# Fitting a minibinder to a DUF3509 protein

How can a small helical protein cover exposed hydrophobic side chains while accommodating the charges beside them? That is the problem at this site on a DUF3509 domain-containing protein from Gammaproteobacteria, where two helices and their connecting loop mix nonpolar, acidic and basic residues.

Target sequence: MENGHRQLVEKLFAPLRATFSRPRPDGSVVLSLIDEADTTAYSRVLQKLQINDSNAFNQSLEDIRLELAVRAGNIPAEMRKVLKEQDSIISYHHA

Starting binder, 83 residues: SPTKEDFVRQFRELERFLLRRFEREVRTMSSPSAILRRMAFFLRLALIFAENRKKKYGISDREIRRFLREFLRKLREIIARRQ

Backbone model:
Amino acid sequence: MENGHRQLVEKLFAPLRATFSRPRPDGSVVLSLIDEADTTAYSRVLQKLQINDSNAFNQSLEDIRLELAVRAGNIPAEMRKVLKEQDSIISYHHA
Amino acid sequence: SPTKEDFVRQFRELERFLLRRFEREVRTMSSPSAILRRMAFFLRLALIFAENRKKKYGISDREIRRFLREFLRKLREIIARRQ
């Protein structure tokens, strides 16, 4: 597992720590996000393609971010943040 | 104080976001099983959203099922329009 993947995940999900399991025979790995009490706060199986392809990996992280926001109950604020990011791309206009 | 109208407004905001994202994603998908897995993921998010607000807004399980059935119908409509 690349250290770059772990560093990116830990940056996005701070203060959670990230661990990646050893690859299974099919190439899949388990990503676990660990809280300060060493308790697994989130766990997900990532398929071989999701690990090896940058776009698929980034998509997986965005899905995890959205799921955690929904679970945390702070959805109005998190949804506004995501919508602002999308709207800023659309609303920018070189005039 | 929290009202059911406030819940409906918040749910519609989530629904609109997820429908836009689903429509964008399925444009490039060809596998029926991948599309179904993606629908299931978005349905799960809507369910989690509603369950987290159930107590605060006094939403019944029956109402949650109605919101989710309506959301599923809209997701299926997007798939139909794609083809």
């Amino acid at each position: 597992m690349e250290n770059g993947h772990r560093q990116l995940v830990e940056k996005l999900f701070a203060p959670l720590r990230a661990t990646f399991s050893r690859p299974r025979p099919d190439g899949s790995v388990v990503l676990s996000l660990i809280d300060e009490a060493d308790t697994t706060a989130y766990s997900r199986v990532l398929q071989k393609l999701q690990i090896n392809d940058s776009n698929a990996f980034n998509q997986s992280l965005e899905d995890i971010r959205l799921e955690l926001a929904v679970r945390a109950g702070n959805i109005p604020a998190e949804m506004r943040k995501v919508l602002k990011e999308q709207d800023s791309i659309i609303s920018y206009h070189h005039a | 104080s929290p009202t059911k109208e406030d819940f409906v407004r918040q749910f519609r905001e989530l629904e609109r976001f997820l429908l836009r994202r689903f429509e964008r994603e399925v444009r490039t998908m060809s596998s029926p099983s991948a599309i179904l897995r993606r629908m299931a993921f978005f349905l799960r998010l809507a369910l989690i959203f509603a369950e987290n607000r159930k107590k605060k807004y006094g939403i019944s399980d029956r109402e949650i099922r109605r919101f989710l059935r309506e959301f599923l119908r809209k997701l299926r409509e997007i798939i139909a329009r794609r083809q």

All structures and binding effects here are computed, and only experiments could confirm them. Each mutant is made from, and compared with, the incumbent, the best design so far. Changes are always in the binder, and target residues are identified as such.

## R21->N and A34->K

In helix 1, R21 grazes target Q59, E62 and L66, while A34 in helix 2 has no steady partner. What do asparagine and lysine do here?

The mutant ranks about level, so the incumbent stays. Neither new residue holds a contact, although binder R53 gains a hydrogen bond to the backbone of target G73. R21 appears dispensable.

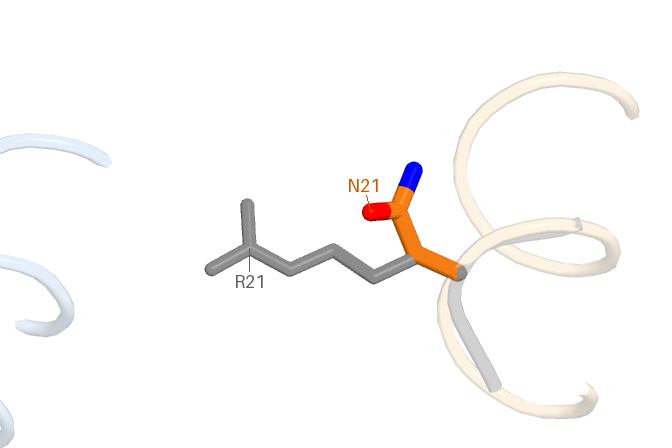
R21->N, with the old binder overlaid on the new pose: old side chain gray, new orange, and no target residue (blue in other close-ups) near enough to draw. In every panel, a dashed line is a polar contact in that particular model; some don't hold up in repeat predictions, and the text doesn't count them.

## R38->V

R38 in helix 2 forms a salt bridge with target D63. Can valine take its place?

The change is expected to reduce affinity and is dropped. No reliable bound arrangement emerges. Valine offers the acid no polar partner and is a poor helix former, either of which may matter.

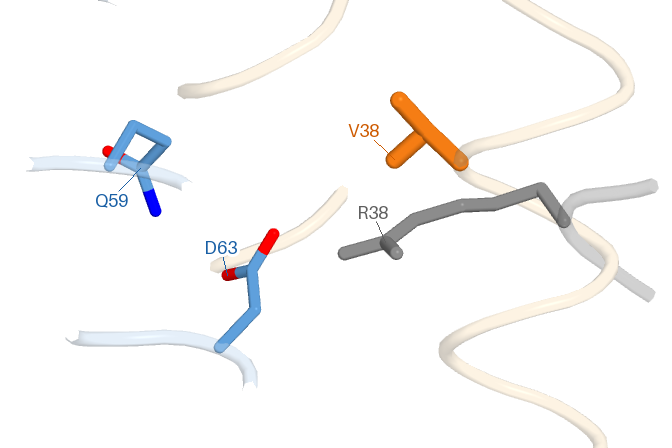
R38->V with target Q59 and D63.

## R21->L

What if R21, with its glancing contacts to target Q59, E62 and L66, becomes leucine?

This mutant is a better predicted binder and becomes the incumbent. L21 rests against target L66, probably shielding that nonpolar side chain better than a flexible, charged arginine does.

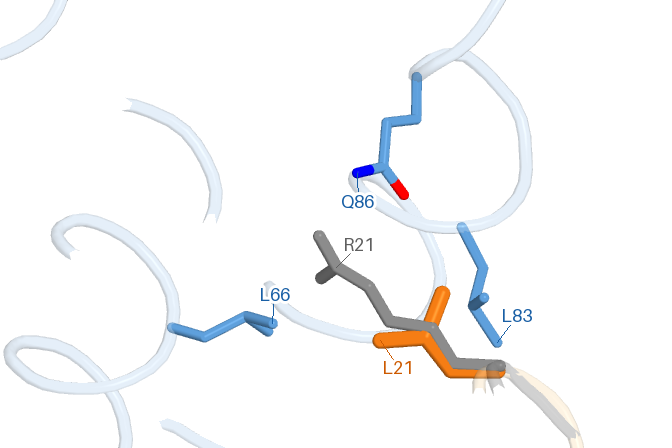
R21->L with target L66, L83 and Q86, the old binder overlaid on the new pose.

## R20->E, E25->R and F49->W

In helix 1, R20 brushes target L83 and E25 brushes target Q59. F49 in helix 2 lies against target V70. How do two charge reversals and a larger ring fare?

Together they are predicted to stabilize the complex, and all carry forward. The binder shifts. E20 pairs with target R80, while R25 lies against target Q59 and forms salt bridges with target E62 and D63. W49 hydrogen-bonds to the backbone of target N74. Better charge matching is a plausible cause, though no change is tested alone.

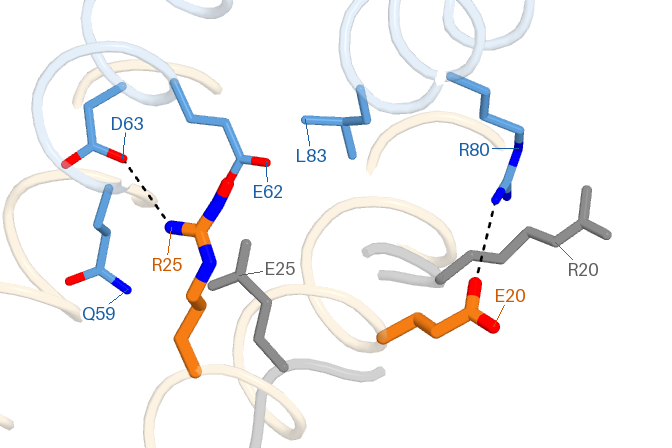
E25->R and R20->E with target Q59, E62, D63, R80 and L83.

## Q10->L, R25->L, R44->H and N52->W

Q10 in helix 1 grazes target P76, and R25 engages target Q59, E62 and D63. In helix 2, R44 pairs with target E67 near the target's own R44 and R71, and N52 hydrogen-bonds to the backbone of target V70. What follows from replacing all four?

The mutant ranks far lower and is discarded. In a shifted pose, L10 and L25 lack steady partners, H44 only skims target E67, and W52 skims target R71. The lost salt bridges probably contribute.

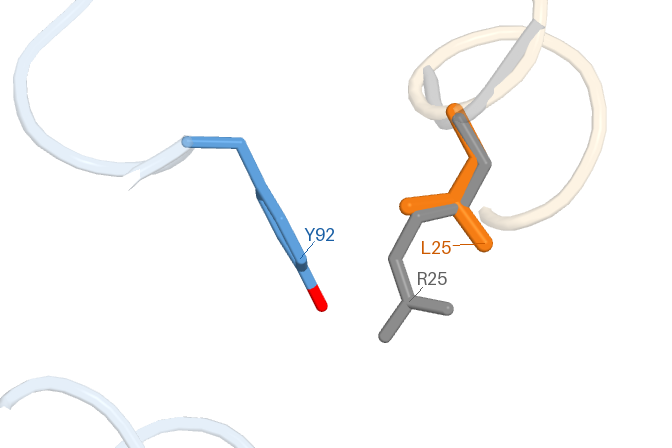
R25->L with target Y92, the old binder overlaid on the new pose.

## F17->D, E20->V, L21->K and R44->E

F17 in helix 1 nestles among target L66, M79, R80 and L83, and L21 also meets target L83. E20 and R44 pair with target R80 and E67, respectively. What does redistributing charge over these positions do?

Predicted affinity falls sharply, and the incumbent stands. The mutant cannot be placed with confidence. Putting charges against a nonpolar patch while removing salt bridges is likely costly.

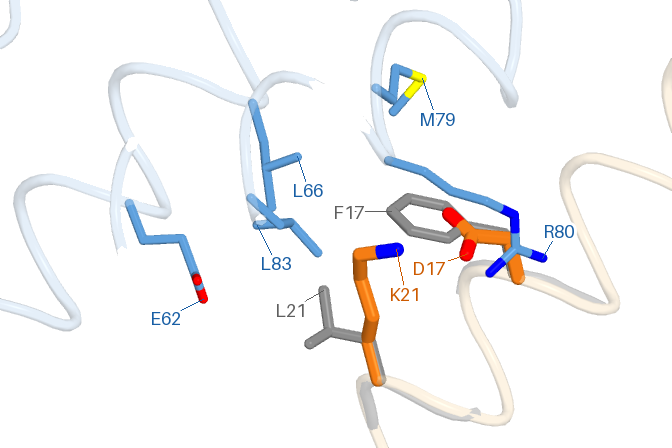
F17->D and L21->K, laid onto the earlier pose, with target E62, L66, M79, R80 and L83.

## E13->R, F17->W, R38->G and R44->P

E13 in helix 1 lightly touches target P76, F17 covers the patch around target M79, and R38 and R44 pair with target D63 and E67. How does the binder respond to these replacements?

They are predicted to destabilize the complex greatly, and none is kept. There is no dependable pose to inspect. Glycine and proline may disrupt helix 2 as well as remove its salt bridges.

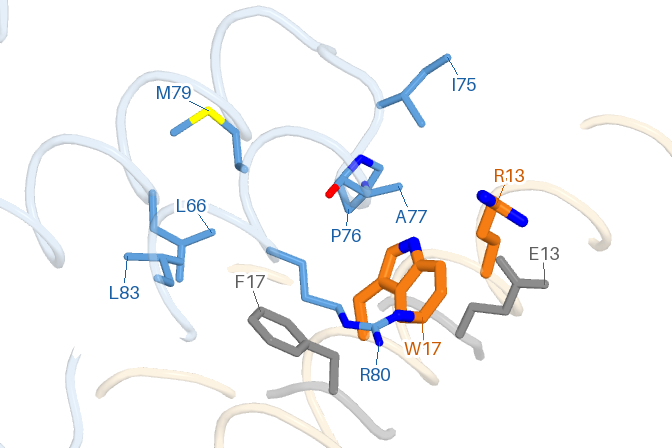
F17->W and E13->R with target L66, I75, P76, A77, M79, R80 and L83.

## I48->Y

I48 in helix 2 sits against target V70. Does an aromatic ring make a difference?

Expected affinity is about the same, so isoleucine stays. Y48 only grazes target V70, while binder R44 is no longer close to target R44 and R71. Looser packing and reduced repulsion may offset each other.

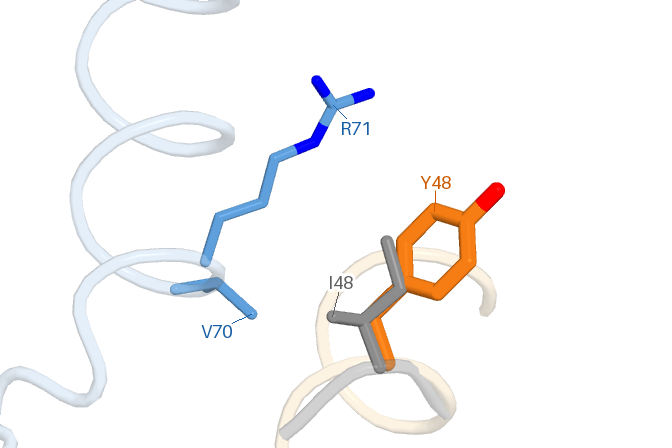
I48->Y with target V70 and R71.

## R38->Q, R53->N and S60->T

R38 pairs with target D63, R53 in helix 2 hydrogen-bonds to the backbone of target G73, and loop residue S60 has no lasting contact. What happens with neutral polar residues at all three?

The ranking hardly moves, leaving the incumbent in place. Q38 brushes target Q59 and D63, N53 and T60 lack partners, and binder R16 comes near target R80. Given the valine result, position 38 may need a polar, helix-friendly residue more than a salt bridge.

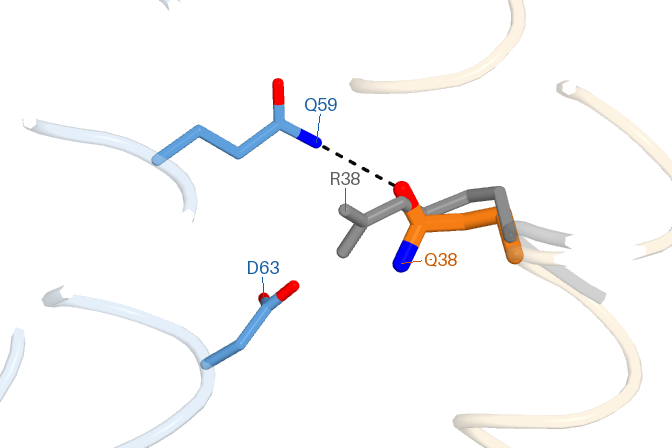
R38->Q with target Q59 and D63.

## R16->E

R16 in helix 1 makes no steady target contact. Does reversing its charge matter?

Predicted binding is essentially unchanged, and the change is not adopted. E16 also lacks a partner, which probably explains the indifference.

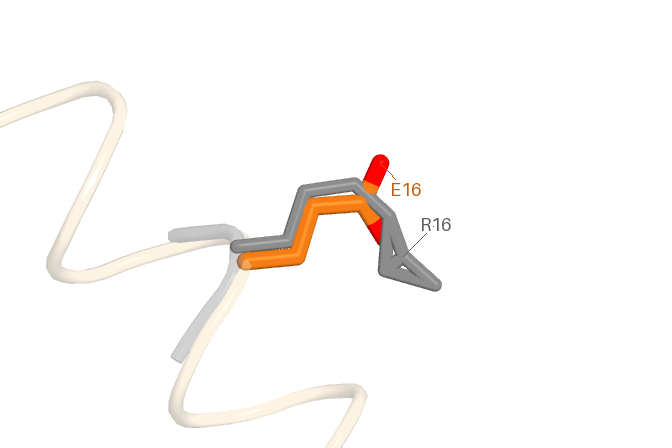
R16->E, with no target residue near enough to draw.

## L72->E

L72 in helix 3 has no regular partner on the target. What does an acid do there?

The mutant ranks alongside the incumbent, which stays. E72 also remains off the interface, so it presumably has little influence on recognition.

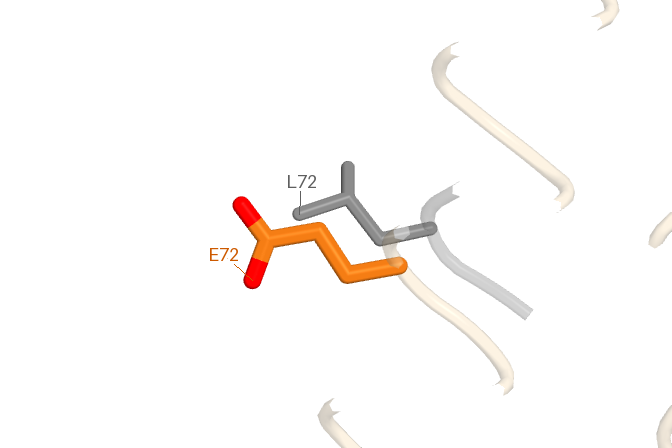
L72->E, with no target residue near enough to draw.

## F17->L, S31->D, P32->E and F42->Y

F17 contacts target L66, M79, R80 and L83. Loop residue S31 and helix 2 residues P32 and F42 have no steady partners. How does this combination fare?

It is expected to enhance affinity and becomes the incumbent. L17 retains target M79 and R80, Y42 grazes target L66, and D31 and E32 make no lasting contact. R25 gains a hydrogen bond to the backbone of target Q59, and W49 meets target P76. The binder may seat better, but the credit cannot be divided.

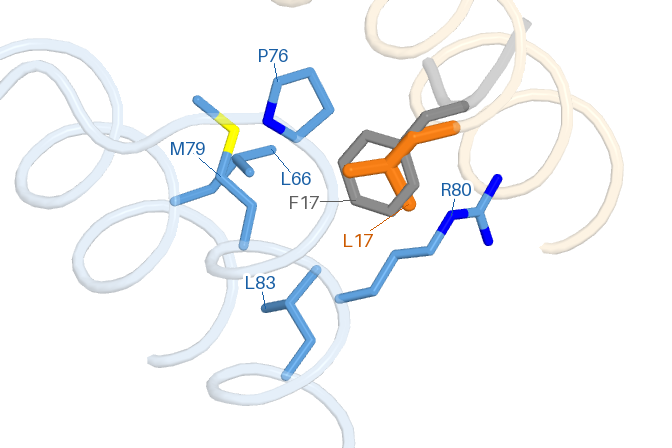
F17->L with target L66, P76, M79, R80 and L83.

## R44->Y and R53->S

R44 now lies near the like-charged target R71 without a salt bridge. R53 rests on target G73 and hydrogen-bonds to the backbone of target G73 and N74. What comes of replacing both arginines?

The mutant ranks higher, and both changes are kept. Y44 hydrogen-bonds to target E67 and R71, while S53 has no steady partner. Q10 settles against target I75 and P76, and W49 leaves target P76. Exchanging repulsion for hydrogen bonds may outweigh the losses, though neither change is isolated.

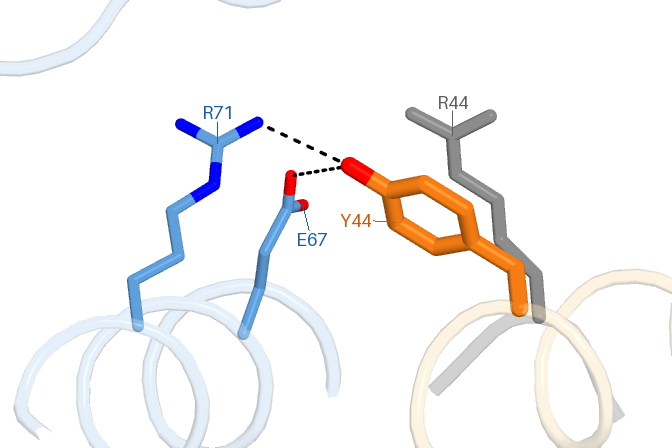
R44->Y with target E67 and R71.

## L17->F, E20->N and Y44->E

L17 touches target M79 and R80, E20 pairs with target R80, and Y44 bonds to target E67 and R71. What if phenylalanine returns alongside two different polar residues?

The result is a far poorer predicted binder and is set aside. F17 regains its broad packing, but N20 and E44 lack partners, and binder R24 loses a salt bridge with target E62. The polar losses likely dominate.

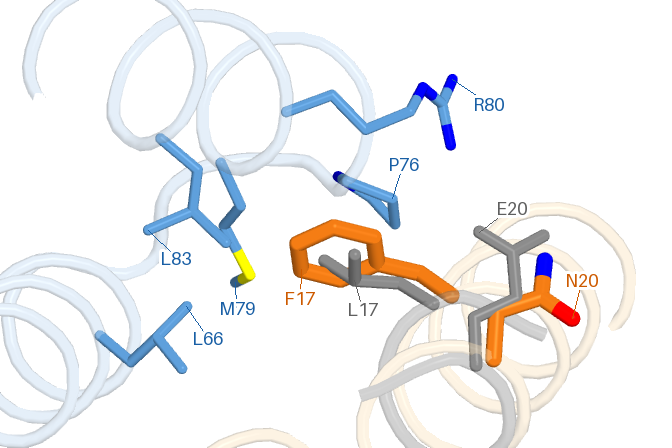
L17->F and E20->N with target L66, P76, M79, R80 and L83.

## Q10->L and L21->N

Q10 lies against target I75 and P76, while L21 now only skims target E62, L66 and L83. What does swapping polar and nonpolar character do?

It is predicted to destabilize the complex severely, so the incumbent remains. L10 touches target P76 and N21 touches target L83, but L17 loses target M79, and the salt bridges of binder E20 and R24 disappear. One or both changes may disturb the seating of helix 1.

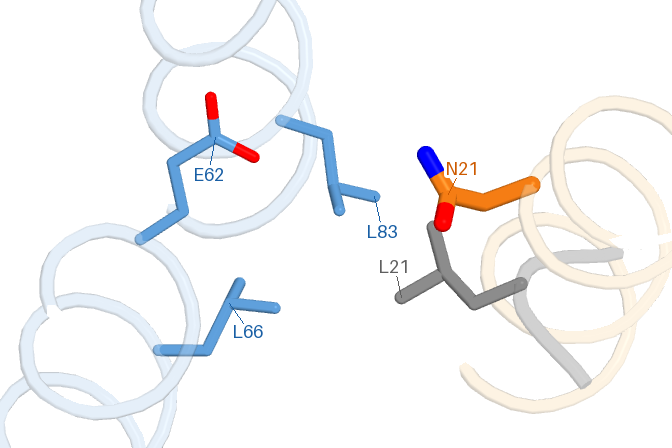
L21->N with target E62, L66 and L83.

## E13->M, L17->I and F41->H

E13 rests on target P76, L17 on target M79 and R80, and F41 in helix 2 on target D63. How do these packing positions take new side chains?

The mutant ranks far lower and is not retained. With no trustworthy pose, contacts cannot explain the drop.

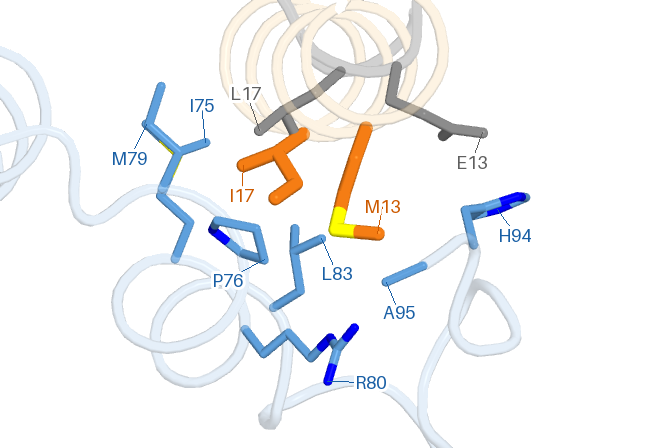
L17->I and E13->M with target I75, P76, M79, R80, L83, H94 and A95.

## The resulting design

The best design is the incumbent established by R44->Y and R53->S. It also carries F17->L, R20->E, R21->L, E25->R, S31->D, P32->E, F42->Y and F49->W. It ranks far above the start, with a confidently predicted interface.

Final sequence: SPTKEDFVRQFRELERLLLELFERRVRTMSDESAILRRMAFYLYLALIWAENSKKKYGISDREIRRFLREFLRKLREIIARRQ

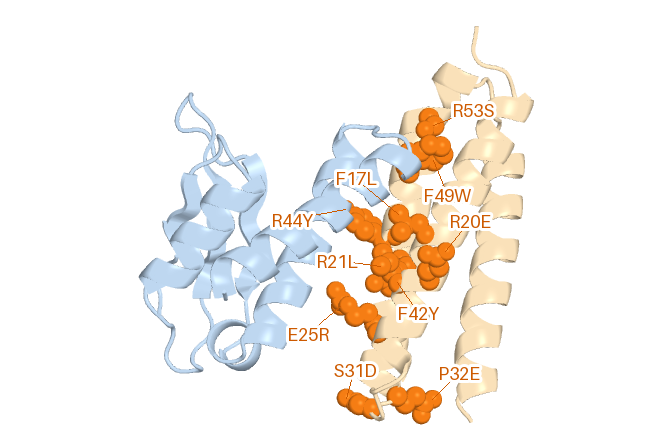
The final complex, target pale blue and binder pale orange, with side chains that differ from the start as orange spheres.

## What this target wants

The predictions favor a nonpolar center, with binder L14, L17, L45, I48 and W49 covering target L66, V70, P76 and M79. Leucine is favored at binder position 21 despite its light final contacts. Binder Q10, E13 and F41 pack around the edges.

Around that center, they favor complementary polar groups: an acid at binder position 20 for target R80, and arginines at 24 and 25 for the acidic patch of target E62 and D63. Arginine suits position 38, where glutamine also seems tolerated. Binder Y44 offers neutral hydrogen bonding to target E67 and R71, and W49 bonds to the target loop's backbone.

They disfavor valine at binder position 38. Judging from combined changes, they also argue against charges at 17 and 21, helix breakers within helix 2, and removing the polar partners at 20, 25 and 44.